Client: The target is an HPr domain-containing protein from Desulfobulbus sp. Its site mixes charged side chains, a few valines on strands and a polar loop. How does a nanobody grip a surface so well suited to water?

Target sequence: MSVESLECRVNNPKGIHCRVATRIAEIVSSHDSQVQIAGSEKSADCASILDILSLALTRNSRVVFTADGRDAAVVLDALQSLLAKTEDP

Starting nanobody: EVQLVESGGGLVQPGGSLRLSCTTSTSISSLIVVGWYRQAPGKQRELVASIFNGGNTDYADSMKGRFTISRDNARNTVFLEMNNLTTEDTAVYYCNAFLYRRGAPIENYWGQGTQVTVSS

Consultant: It must cover the nonpolar patches and replace displaced water with polar partners. All structures and outcomes here are computed predictions, untested by experiment. Numbering is sequential along each chain, not by an antibody scheme. Each trial modifies the best binder so far, the template, and residues belong to the binder unless marked as the target's.

Client: What does S50D/G103D do? S50 hydrogen-bonds to target S40, and G103 grazes target D68.

Consultant: It is predicted to destabilize the complex severely, leaving no reliable binding mode. A partly buried charge at 50 or repulsion from target D68 could be responsible.

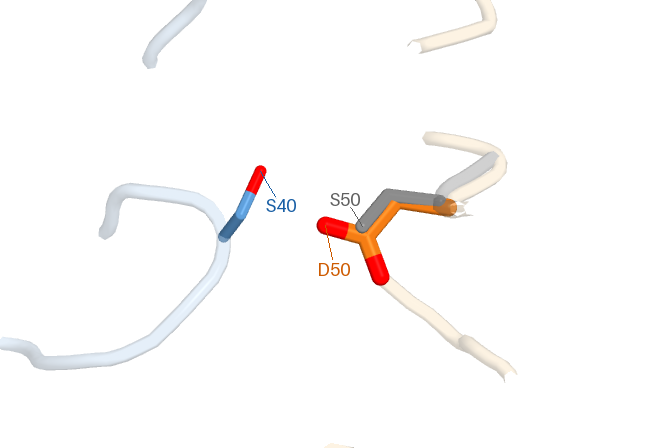
S50D overlaid on the template's pose, with the old side chain gray, the new one orange and target S40 blue. Throughout, dashed lines are the polar contacts of just the one model drawn; some don't hold up in repeat predictions, and the text doesn't count them.

Client: And N56S/Y100V? In CDR2, N56 hydrogen-bonds to target E7 and lies against target R62. In CDR3, Y100 covers target V3 and T66.

Consultant: This pair is predicted to boost binding and becomes the template. S56 hydrogen-bonds to both target E7 and R62, while V100 keeps the tyrosine's partners. Smaller side chains may fit more easily, though neither substitution is isolated.

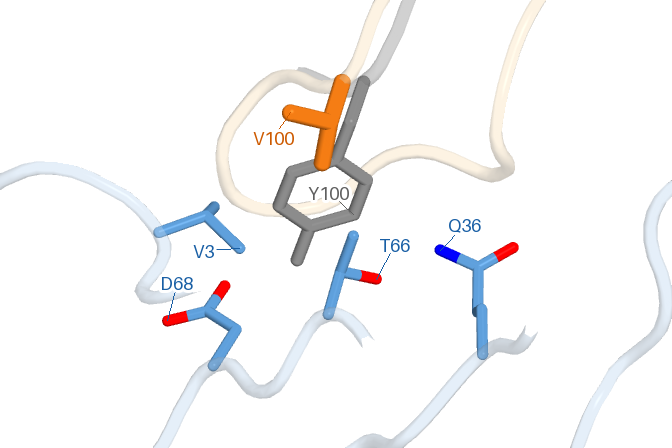
Y100V beside target V3, Q36, T66 and D68.

Client: What about F98Q/L99E/A104R? F98 rests on target E41 and K42, L99 has no lasting contact, and the A104 backbone hydrogen-bonds to target Q36.

Consultant: Together they are predicted to stabilize the complex, and all are kept. Q98 hydrogen-bonds to the backbone of target G39 and S40, E99 has no steady partner, and R104 retains the backbone bond. Y37, N108 and W110 gain contacts with target E41. An amide plausibly suits this polar loop better than a phenyl ring.

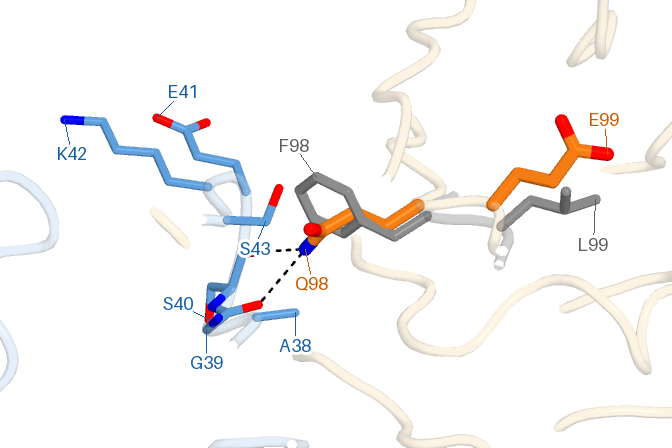
F98Q and L99E near target G39, S40, E41 and K42.

Client: How does S56N/I106L/N108D fare? S56 meets target E7 and R62. I106 lies against target Q36 and S43, with a backbone bond to the former. N108 hydrogen-bonds to the backbone of target E41.

Consultant: It is predicted to diminish binding sharply, and no dependable pose emerges. One suspect is D108, which would bring negative charge close to target E41.

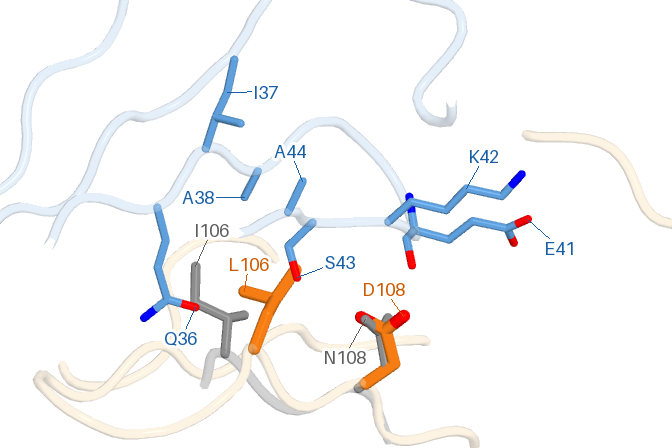
I106L and N108D overlaid on the template's pose, near target Q36, E41 and S43.

Client: Consider S56A/R101Q. S56 hydrogen-bonds to target E7, whereas R101 has no regular partner.

Consultant: These are predicted to destabilize the complex. A56 still touches target R62, and Q101 gains no contact. Losing the hydroxyl that bonds to target E7 is the likely cost.

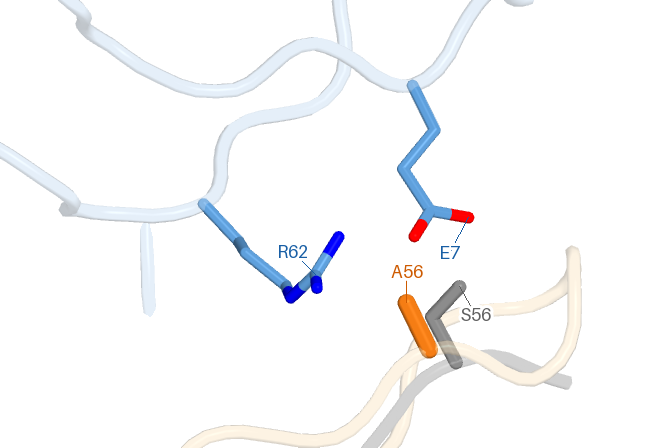
S56A beside target E7 and R62.

Client: What of F52W? F52 sits against target E7, R62, V63 and V64.

Consultant: It is predicted to diminish binding greatly, with no trustworthy placement of the binder. The larger ring may be hard to accommodate in this template.

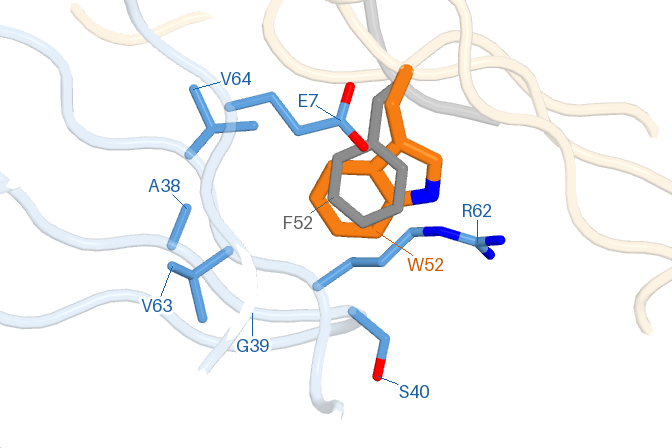
F52W with target E7, G39, S40 and R62 to V64.

Client: And N96P, where CDR3 residue N96 touches target E41?

Consultant: Proline is predicted to destabilize the complex heavily, and the pose becomes uncertain. Lacking a backbone NH, it may distort the base of CDR3.

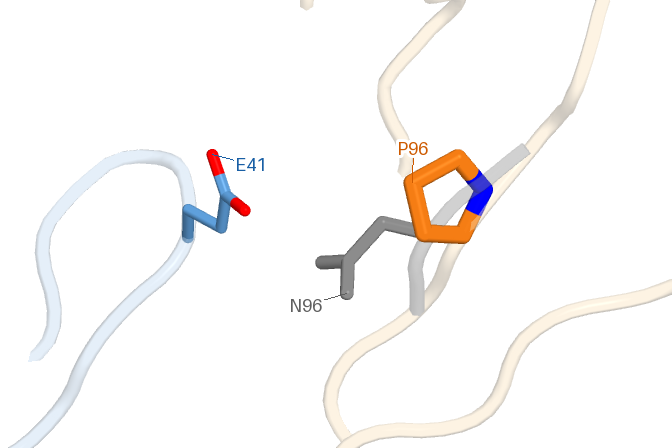
N96P beside target E41.

Client: How about F52E/I106N? F52 covers the patch around target V64, and I106 lies along target Q36 and S43.

Consultant: Binding is predicted to diminish steeply, with no clear arrangement of the partners. Both substitutions swap nonpolar surface for groups that favor water, which probably undermines packing.

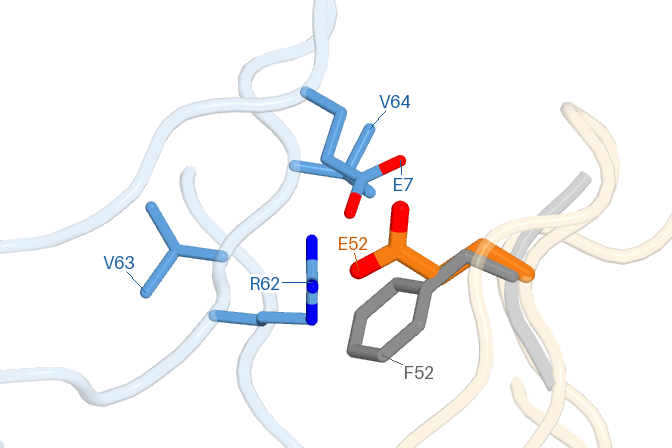
F52E overlaid on the template's pose, with target E7 and R62 to V64.

Client: Take S50G/S56G/T57S. The serines hydrogen-bond to target S40 and E7 respectively, and the T57 backbone to target R62.

Consultant: The set is predicted to destabilize the complex greatly, so new contacts cannot be assigned. The glycines remove hydroxyls and may also loosen CDR2.

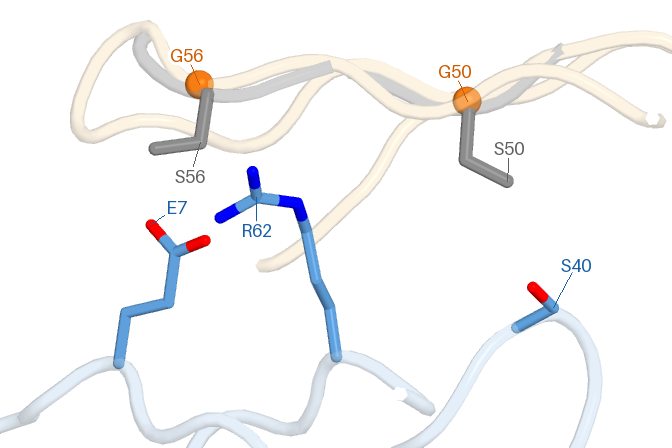
S56G and S50G overlaid on the template's pose, with target E7, S40 and R62.

Client: What happens with F52N/T57Y? Both meet target R62, F52 through packing and T57 through its backbone.

Consultant: They are predicted to diminish binding drastically, without a credible pose. Asparagine probably cannot cover the target's valines as a ring does, though the bulky tyrosine may contribute.

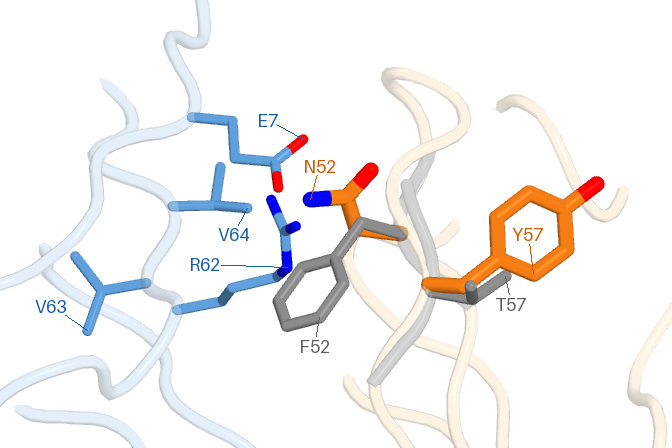
F52N and T57Y overlaid on the template's pose, with target E7 and R62 to V64.

Client: And P105A? P105 only brushes target Q36.

Consultant: That is predicted to destabilize the complex severely, leaving the binding mode unresolved. Contacts don't explain it. Proline may shape CDR3 so that the backbones of its neighbors reach target Q36.

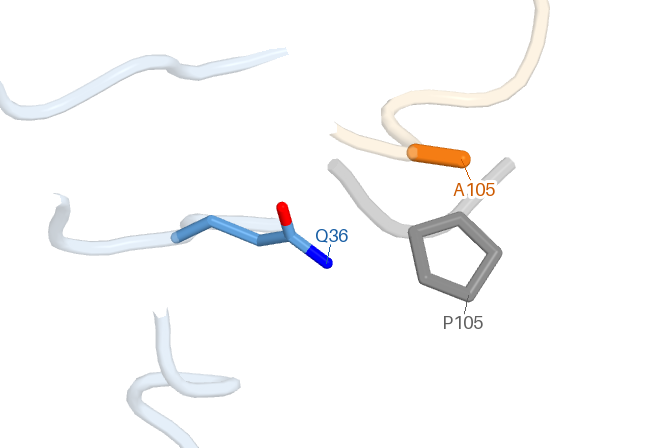
P105A beside target Q36.

Client: What about F52W/N108S? F52 contacts target E7 and R62 to V64, and N108 bonds to the backbone of target E41.

Consultant: The combination is predicted to boost binding and becomes the template. W52 gives up target E7 but spans from target R62, V63 and V64 to G39 and S40. S108 keeps the backbone bond. Y37 replaces S50 in bonding to target S40 and loses its bond to target E41. S56 regains a hydrogen bond to target R62, and D58 a salt bridge to target R9. Since F52W alone fares so poorly, the smaller S108 may allow a shift that accommodates tryptophan.

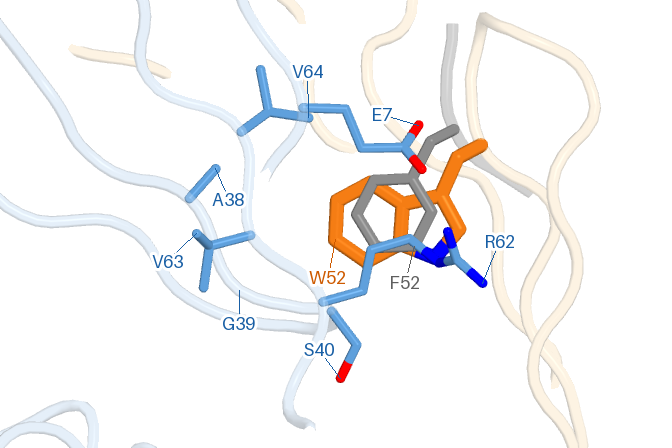
F52W among target E7, G39, S40 and R62 to V64.

Client: How does T57L/I106E compare? The T57 backbone bonds to target R62, and I106 engages target Q36 and S43.

Consultant: It is predicted to diminish binding greatly. L57 preserves its backbone bond, but E106 merely skims target S43, and both 104 and 106 lose their bonds to target Q36. This suggests that isoleucine packing holds that stretch of backbone in place.

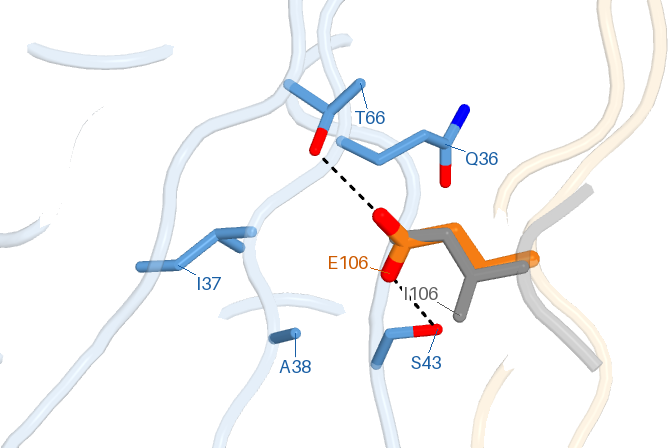
I106E near target Q36, A38, S43 and T66.

Client: And S56R/D58G/R102S? S56 bonds to target E7 and R62, and D58 forms salt bridges with target R9 and R62. R102 pairs with target D68 and lies over target M1 and V3.

Consultant: These are predicted to destabilize the complex profoundly, and no convincing pose remains. Removing salt bridges while adding an arginine beside the target's own is a likely cause.

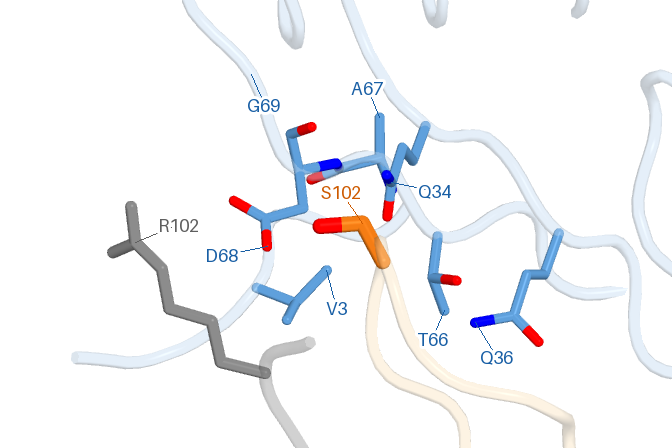
R102S overlaid on the template's pose, near target V3, T66 and D68.

Client: What does P105Y do, given the proline's faint contact with target Q36?

Consultant: Tyrosine is predicted to diminish binding sharply, with the binder's position left in doubt. Small and large replacements both fare badly, pointing to a need for proline's backbone constraint.

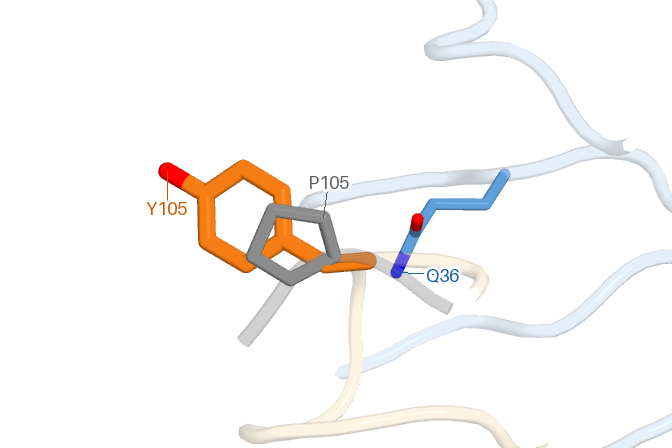
P105Y overlaid on the template's pose, beside target Q36.

Client: How about G54S? In the template, this CDR2 glycine has no persistent target contact.

Consultant: Serine is predicted to stabilize the complex and is carried forward. S54 hydrogen-bonds to target E7, probably helping S56 satisfy that carboxylate at little cost in space.

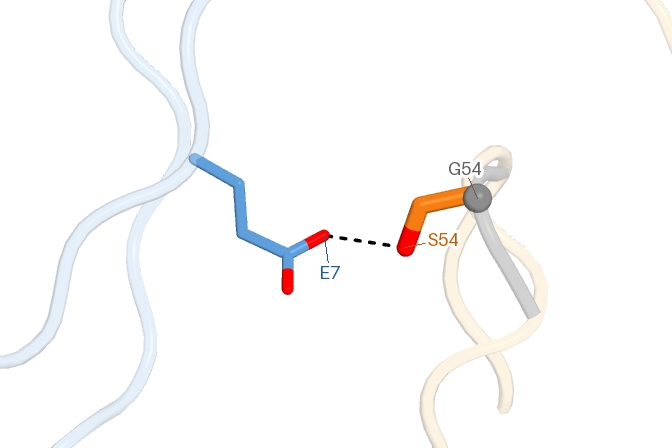
G54S beside target E7.

Client: And N53G/S56N? N53 now lacks a steady partner, while S56 bonds to target E7 and R62.

Consultant: Predicted binding is essentially unchanged, so the template stays. G53 gains no contact, and N56 bonds to target E7 but only rests against target R62. Asparagine seems tolerable here, hinting that I106L or N108D drives the loss in S56N/I106L/N108D.

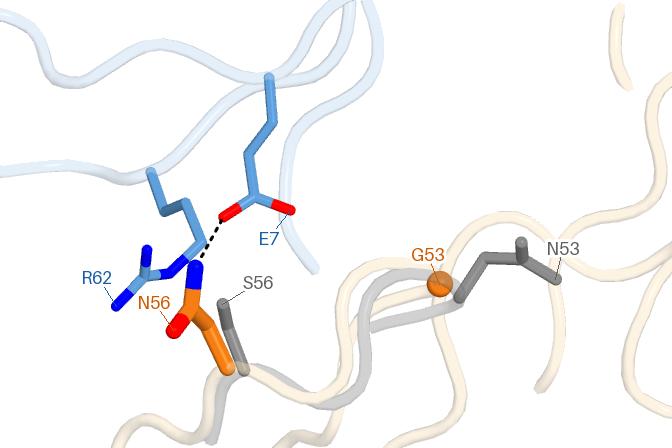
S56N and N53G with target E7 and R62.

Client: Which design is best overall?

Consultant: It carries F52W/G54S/N56S/F98Q/L99E/Y100V/A104R/N108S. The set is predicted to boost binding greatly over the start, with a confidently modelled interface.

Final nanobody: EVQLVESGGGLVQPGGSLRLSCTTSTSISSLIVVGWYRQAPGKQRELVASIWNSGSTDYADSMKGRFTISRDNARNTVFLEMNNLTTEDTAVYYCNAQEVRRGRPIESYWGQGTQVTVSS

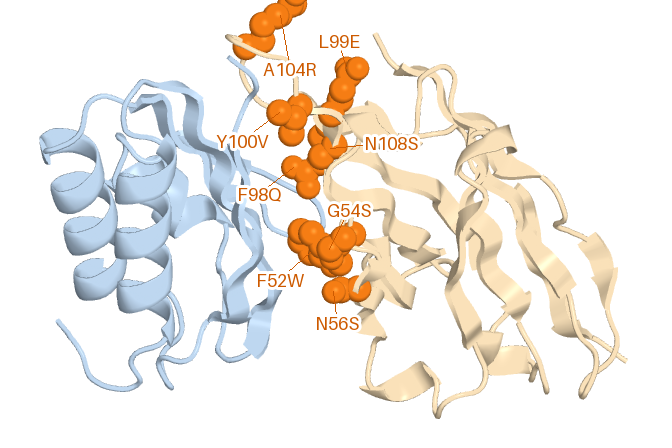
The final complex, with the target pale blue, the binder pale orange and side chains that differ from the start as orange spheres.

Client: So what does this target want from a binder?

Consultant: The predictions favor an aromatic residue at 52 over target R62 to V64, with tryptophan succeeding only alongside S108. Around it, they favor small hydrogen-bond donors at 54 and 56 for target E7, and D58 facing the target's arginines. Q98, S108 and framework Y37 bond to the backbone of the target's G39 to E41 loop, while framework R45 and W110 meet target E41. Elsewhere in CDR3, the favored design keeps V100 and R102 over target V3, proline at 105 and isoleucine at 106.

They argue against replacing P105 or putting proline at 96. Less certainly, since these come in combinations, they disfavor polar, nonaromatic residues at 52 or 106, acids at 50, 103 or 108, and stripping CDR2 of its polar side chains.